A binder for this site faced a mixed chemical problem: exposed aromatic and aliphatic side chains lay among charged and amide groups, on helices and an adjoining loop. Covering the greasy parts meant displacing water from their polar neighbours, which would then need new partners. The target was a phage tail assembly protein from Acetobacter orientalis, and the binder was a nanobody. Every structure here was computed, and every gain, loss or tie was an estimate rather than a measurement.

Target sequence: MNSEATVADDLPPTLTIELDPPIEVKGGATYSELNLSEPLSGQVLNAEKHLKGNFGAAELRLYALTLVSQNSGVPMNVLRDYCPIGTLNRAANYLQRFIEAGQGTGAS

Starting nanobody: EVQLVESGGGLVQAGGSLRLSCVASGIDIRSSMIAWYRQPPGNERDWVATIVGGRTGYADSVKGRFTVSRDNAKNTLYLQMNSLEPEDTATYYCWDFLKDIWGQGTLVTVSS

This is the structural model for those sequences.
Amino acid sequence: MNSEATVADDLPPTLTIELDPPIEVKGGATYSELNLSEPLSGQVLNAEKHLKGNFGAAELRLYALTLVSQNSGVPMNVLRDYCPIGTLNRAANYLQRFIEAGQGTGAS
Amino acid sequence: EVQLVESGGGLVQAGGSLRLSCVASGIDIRSSMIAWYRQPPGNERDWVATIVGGRTGYADSVKGRFTVSRDNAKNTLYLQMNSLEPEDTATYYCWDFLKDIWGQGTLVTVSS
């Protein structure tokens, strides 16, 4: 069929997003990248806590932050205070694709 | 390329109903966080409703009257608007939260 299934091939099992410049936390760690992989069910459940009741754009942001923080190991406050929004959104989009991929149409 | 196209706007009497559609291309609506916003004449865009992972959220001003839903086979987001009021008059947009992409909008006019 297809050795070049672009949509299916766009979901690599891991993704590394470079942070340039690196995030340097005063008195703490330096973060040069986000290392992402398929989310664990507990990571998804923790993020979904922000989607209870009537939620809006702020809760969507907290959902994305929590998902990326849990998966990458980068603390929530670091992502919130230092991670560019485009980078955070790219990371969240990658992780969200795994959550949806269980429909039987994802990667081989 | 990612594209969002709204449709279904028009003129409707107060108390009436209307269903808006947002057709997505270049993205899978299932893995997206797409929201409805509206811009009343002469005002800023206001958040209306969002659906993520089968969960929904609504602005207080529309809660109980508007329903967001999606049809994954058609890659389409819907906004069912019931019990419309003149204050609902606005251009309605869909917005992909993660891609920061807006549709062109569809005008809804509610007359008394």

Residues are numbered sequentially along each chain, without an antibody numbering scheme. In the starting model, the binder's Trp47 and CDR2 loop lay against the target's loop around Phe55, while Met33 of CDR1 and Phe97 of CDR3 met the target's helical Leu60. Each design was compared with the parent sequence, meaning the best one so far. Edited residues always belong to the binder, and the partners named for them belong to the target.

The first design changed Arg30 to Val, Ser31 to Asn, Thr56 to Glu and Leu98 to Ile. Ser31 had rested on Arg97, and Leu98 on Asn89, Ala92 and Asn93; the other two only grazed the target. The combination was predicted to be severely damaging. No reliable complex emerged, so the loss could not be traced to any one edit.

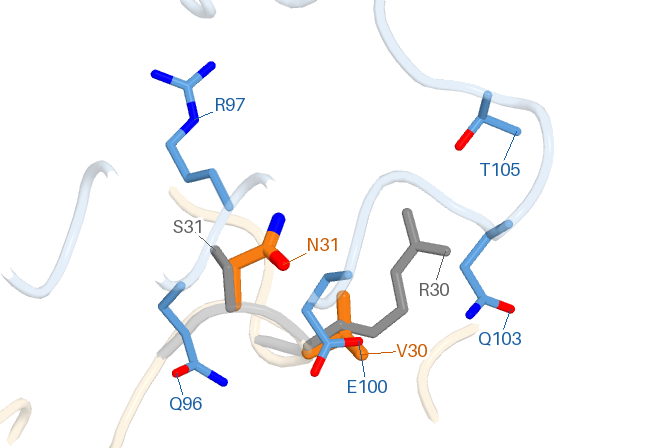
Ser31 to Asn and Arg30 to Val, overlaid on the parent's pose near target Arg97 and Glu100, with old side chains gray, new ones orange and target residues blue. Throughout, dashed lines are the polar contacts of just the one model drawn; a bond that most other predictions lack is treated as absent in the text.

Next came Arg30 to Ser, Thr56 to Asn, Phe97 to Gln and Lys99 to His. Of these, only Phe97 had made substantial contact, against Leu60 and Arg61. Predicted binding was essentially unchanged, and the parent sequence stayed. The binder shifted: Gln97 hydrogen-bonded to Asn93, Asn56 made a backbone bond with Phe55, and the binder's Met33 left Tyr63 for Gln96 and Glu100. New polar contacts may have offset the lost packing.

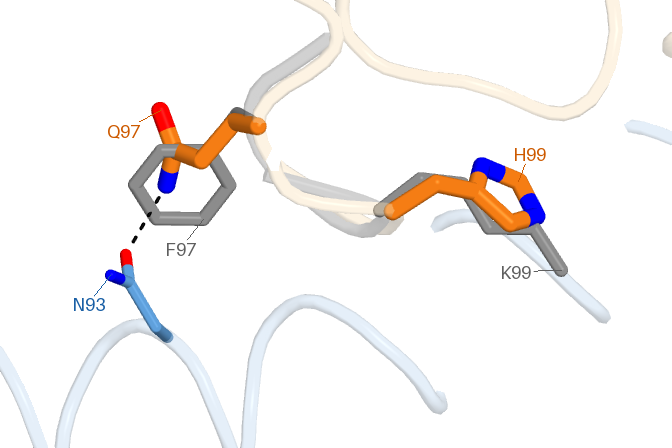
Phe97 to Gln and Lys99 to His near target Asn93, with the old binder overlaid on the new pose.

The third design combined Thr50 to Val, Arg55 to Gln, Phe97 to Tyr and Lys99 to Arg. Thr50 had lain against Phe55 and Leu60, Arg55 had formed a salt bridge with Glu48, Phe97 had covered Leu60 and Arg61, and Lys99 had brushed Asn93. The modelled interaction got weaker, and its geometry was uncertain. Glutamine cannot form a salt bridge, which offered one possible explanation.

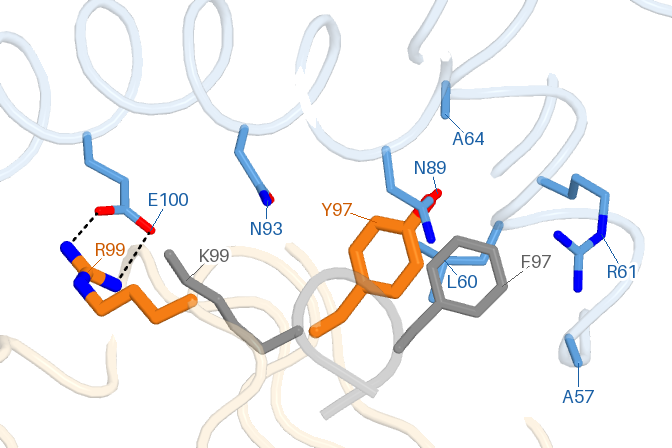
Phe97 to Tyr and Lys99 to Arg, with target Leu60, Arg61 and Asn93.

Another design made the edits Arg30 to Tyr, Thr50 to Arg, Gly57 to Pro and Tyr58 to Ala. Arg30 and Gly57 had been marginal, whereas Thr50 touched Phe55 and Leu60, and Tyr58 had a backbone hydrogen bond to Asn54. Predicted binding was greatly reduced, with no dependable pose. A long, charged arginine may have fitted poorly against the hydrophobic pair, or proline may have distorted CDR2.

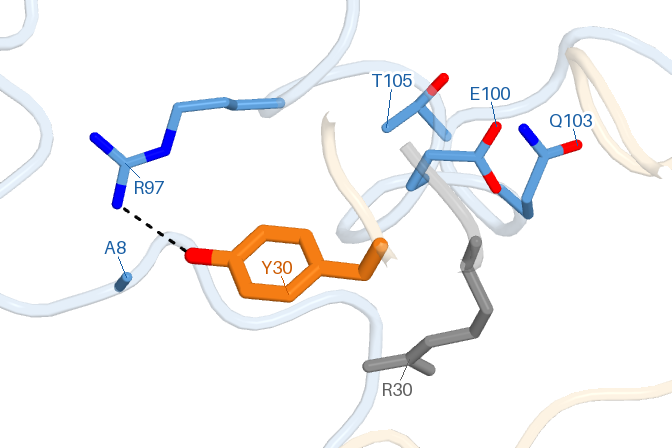
Arg30 to Tyr, with target Arg97, Glu100 and Thr105.

Gly54 to Arg was then tried alone, at a CDR2 position that had no persistent partner. This edit was predicted to be advantageous, and the design became the parent sequence. Arg54 reached Gln103. Elsewhere in the binder, Thr50 gained a hydrogen bond to the backbone of Phe55, while Val52 lost touch with Leu60. The long side chain probably extended the interface and helped the loop settle a little differently.

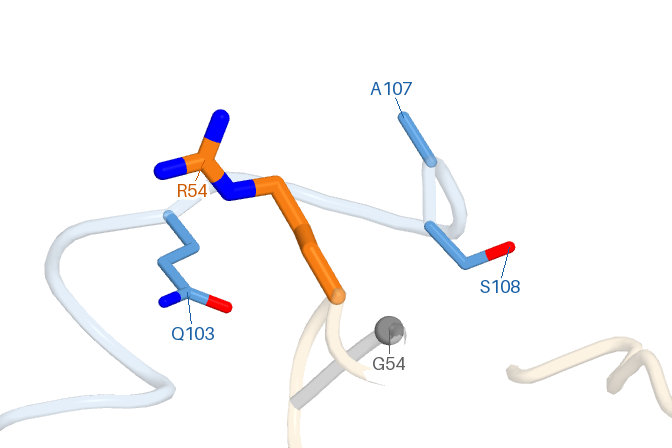
Gly54 to Arg, with target Gln103, Ala107 and Ser108.

The sixth design carried Met33 to Phe, Thr50 to Met, Arg55 to Lys and Phe97 to Val. Met33 had touched Leu60 and Tyr63, Thr50 and Arg55 had held their bonds to Phe55 and Glu48, and Phe97 had covered Leu60 and Arg61. The modelled interaction got much weaker. Phe33 additionally reached Ala92 and Gln96, and Val97 still met Leu60, but Met50 lacked the hydrogen bond and Lys55 made no salt bridge. The binder's Leu98 also lost Ala92 and Asn93. Extra hydrophobic contact apparently could not pay for these losses.

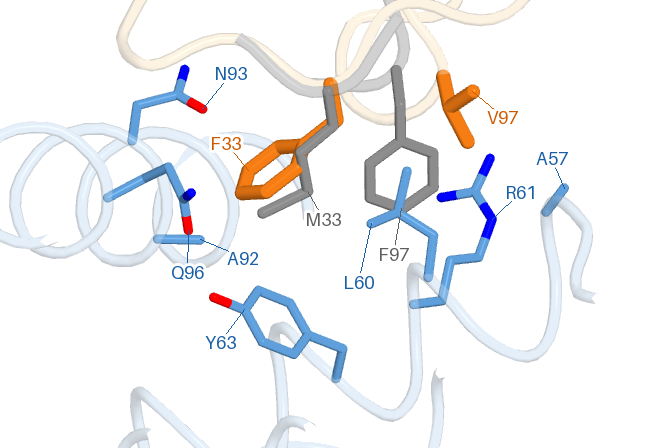
Met33 to Phe and Phe97 to Val, with target Leu60, Arg61, Tyr63 and Gln96.

Met33 to Phe was also combined with Val52 to Phe, Gly53 to Asn and Arg54 to Gly. Met33 had lain on Leu60 and Tyr63, Val52 on Leu51 and Tyr63, and Arg54 on Gln103; the backbone of Gly53 had bonded to Glu100. Predicted binding fell sharply. Phe52 spread across the hydrophobic patch, and Asn53 bonded to Glu48, Tyr63 and Gln96, but the Gln103 contact and the hydrogen bond from the binder's Thr50 disappeared. Two new rings may have crowded the patch, and the return to glycine may have contributed. A rich set of contacts did not ensure a better prediction.

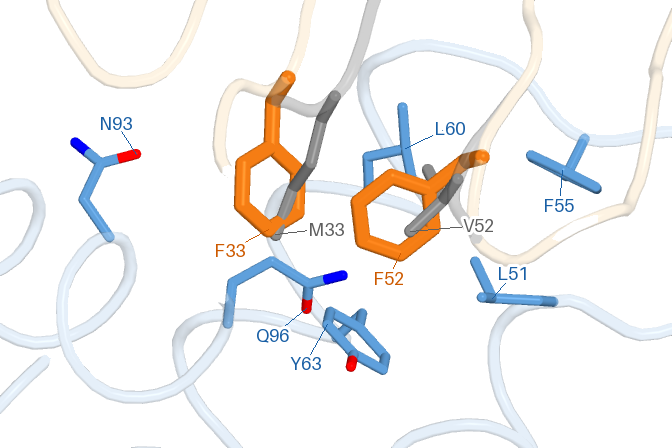
Val52 to Phe and Met33 to Phe, with target Leu51, Phe55, Leu60 and Tyr63.

The eighth design introduced Asp28 to Trp, Ser31 to Thr, Phe97 to Ile and Leu98 to Pro. Asp28 had no steady partner, Ser31 had met Arg97, and Phe97 had met Leu60 and Arg61. Leu98, besides its packing, had a backbone hydrogen bond to Asn89 in this parent. The set was predicted to be highly damaging, and the binder could not be placed with confidence. Proline lacks an amide hydrogen and restricts the backbone, so it may have upset CDR3.

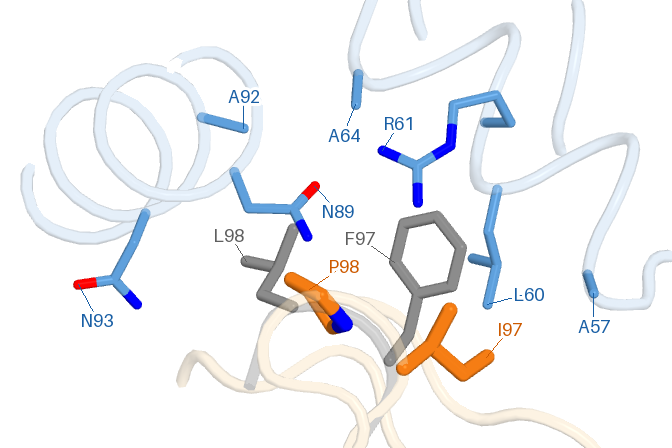
Leu98 to Pro and Phe97 to Ile, overlaid on the parent's pose near target Leu60, Asn89 and Asn93.

Leu98 to Tyr, on its own, replaced the side chain lying along Asn89, Ala92 and Asn93. Predicted binding was strongly reduced. Tyr98 kept those neighbours and reached Gln96, but the backbone hydrogen bond to Asn89 was absent. In these surroundings, the larger ring perhaps fitted only by displacing the loop.

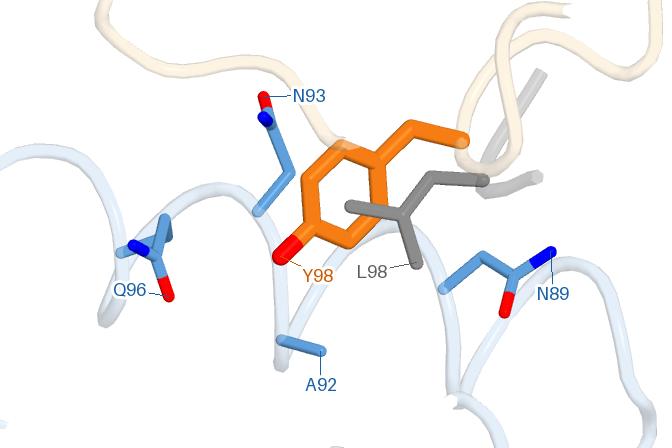
Leu98 to Tyr, with target Asn89, Ala92, Asn93 and Gln96.

Phe97 to Ala, also a single edit, removed the ring resting on Leu60 and Arg61. The modelled interaction got far weaker, leaving no trustworthy pose. A methyl group presumably could supply neither the ring's packing nor the alternative hydrogen bond that glutamine had found.

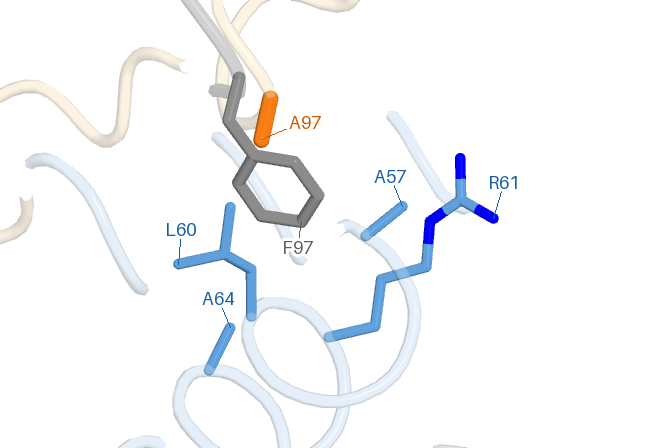
Phe97 to Ala, with target Ala57, Leu60, Arg61 and Ala64.

Leu98 to Glu put a charge where leucine had covered Ala92 and the flanking asparagines. It was predicted to be very damaging, and the complex could not be modelled reliably. Burying a carboxylate against this uncharged patch would probably cost more in lost hydration than it returned.

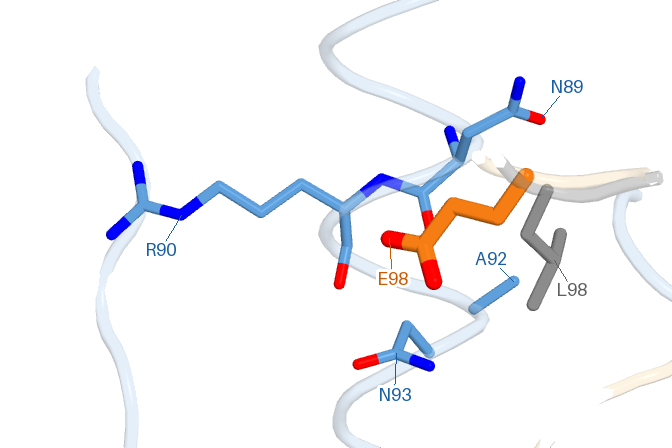
Leu98 to Glu, overlaid on the parent's pose near target Asn89, Ala92 and Asn93.

The twelfth design changed Thr50 to Pro, Arg55 to Ile, Gly57 to Val and Phe97 to His. Thr50 had bonded to Phe55, Arg55 had paired with Glu48, Gly57 had skimmed the target's loop, and Phe97 had covered Leu60 and Arg61. Predicted binding dropped steeply, without a credible pose. Proline and isoleucine could not reproduce those polar bonds, a plausible but unisolated cause.

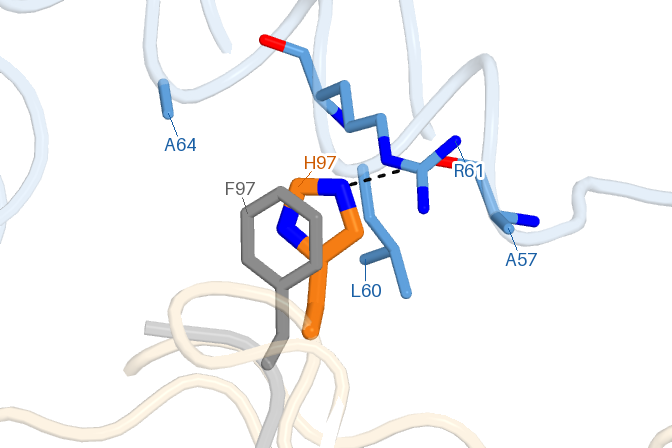
Phe97 to His, with target Leu60, Arg61 and Ala64.

Arg55 to Ile was next joined by Thr56 to Tyr, Gly57 to Leu and Phe97 to Tyr. The salt bridge to Glu48 and the packing on Leu60 and Arg61 were again involved, while Thr56 and Gly57 had only brushed the loop at Phe55. The modelled interaction got much weaker, and no convincing arrangement was found. Every design that replaced Arg55 had fared worse, suggesting that it mattered, although it was never edited alone.

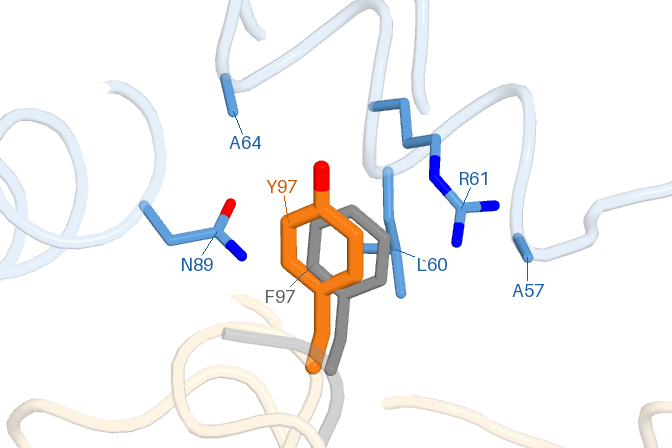
Phe97 to Tyr, with target Leu60, Arg61 and Asn89.

The following design brought Arg30 to Lys, Val52 to Ile, Gly57 to Ser and Lys99 to His. Val52 had touched Leu51 and Tyr63; the others had little or no contact. Predicted binding was improved, and all four edits passed into the parent sequence. Ile52 added Phe55, Leu60 and Gln96 to its neighbours. Ser57 and Lys30 hydrogen-bonded to the backbones of Phe55 and Glu100 respectively, while His99 only grazed Asn93. The binder's Gly53 and Arg70 gave up their bonds to Glu100. Modestly fuller packing and new backbone partners probably outweighed that loss, though no single edit could be credited.

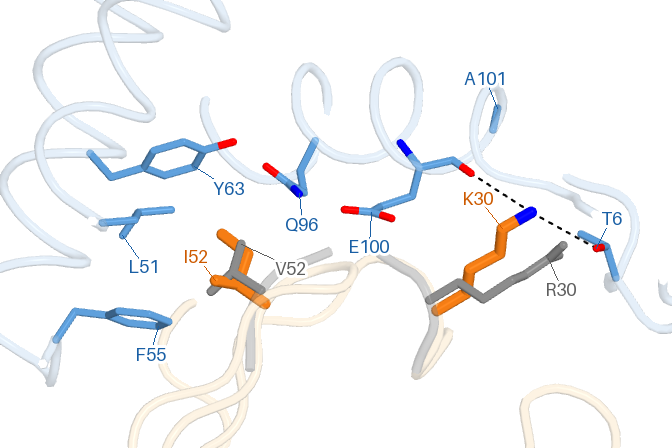
Val52 to Ile and Arg30 to Lys, with target Leu51, Phe55, Tyr63 and Glu100.

On this parent came Ser31 to Glu, Met33 to Ala, Gly53 to Ser and Leu98 to Tyr. Ser31 had touched Arg97 and Glu100, Met33 had covered Leu60, Tyr63 and Gln96, and Gly53 had skimmed Glu100. Leu98 still lay along Asn89, Ala92 and Asn93. Together the edits were predicted to be advantageous, and all were carried forward. Glu31 formed a salt bridge with Arg97, Ser53 hydrogen-bonded to Glu100, and Ala33 kept only Leu60. This time Tyr98 retained the backbone bond to Asn89 and also hydrogen-bonded to Gln96. Shrinking residue 33 may have made room for a ring that had been costly alone, but that pairing was not tested separately.

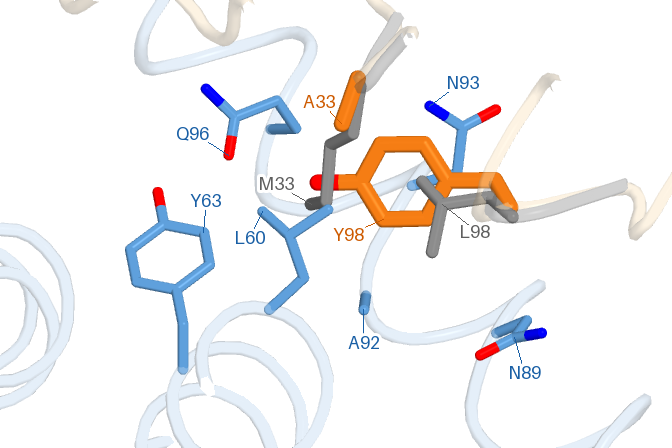
Leu98 to Tyr and Met33 to Ala, with target Leu60, Tyr63, Asn89 and Gln96.

A further design made the edits Ser32 to Arg, Ile52 to Val, Ser53 to Val and Ser57 to Arg. Ser32 had no regular partner, Ile52 had filled the hydrophobic patch, and Ser53 and Ser57 had bonded to Glu100 and Phe55. Predicted binding was greatly reduced, and the pose became unreliable. Trimming the isoleucine and replacing small hydroxyl groups could each have contributed.

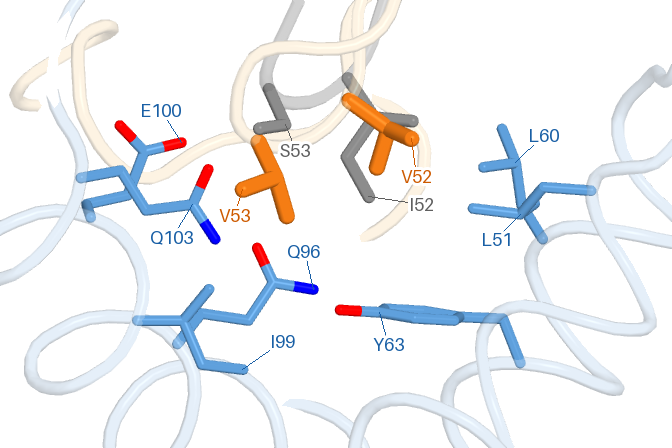
Ile52 to Val and Ser53 to Val, with target Leu60, Tyr63, Gln96 and Glu100.

The best design overall was therefore the fifteenth, with a confidently modelled interface and predicted binding far better than at the start.

Its sequence: EVQLVESGGGLVQAGGSLRLSCVASGIDIKESAIAWYRQPPGNERDWVATIISRRTSYADSVKGRFTVSRDNAKNTLYLQMNSLEPEDTATYYCWDFYHDIWGQGTLVTVSS

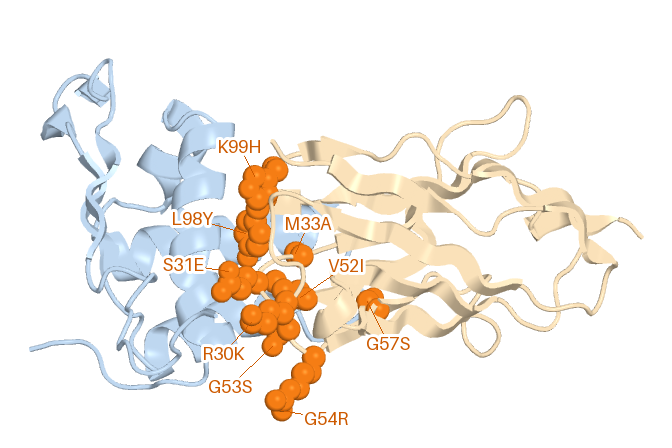
The whole final complex, with the target pale blue, the binder pale orange and side chains that differ from the start as orange spheres.

The predictions favored a well-fitted hydrophobic centre surrounded by matched polar groups. The binder's Trp47, Thr50, Ile52 and Phe97 covered the target's Phe55, Leu60 and Tyr63. Around them, the binder's Arg55 and Glu31 offered opposite charges to the target's Glu48 and Arg97, while small hydroxyl residues at binder positions 50, 53 and 57 bonded to the target's Phe55 backbone and Glu100. Arginine was preferred to glycine at binder position 54. Position 98 suited leucine, or tyrosine in a design that also had alanine at 33, with the backbone bond to the target's Asn89 intact.

The predictions argued against alanine at binder position 97, glutamate at 98, and tyrosine at 98 without accompanying changes. Less certainly, because the edits came in groups, they disfavored replacing Arg55, placing prolines at the interface and crowding the centre with additional rings.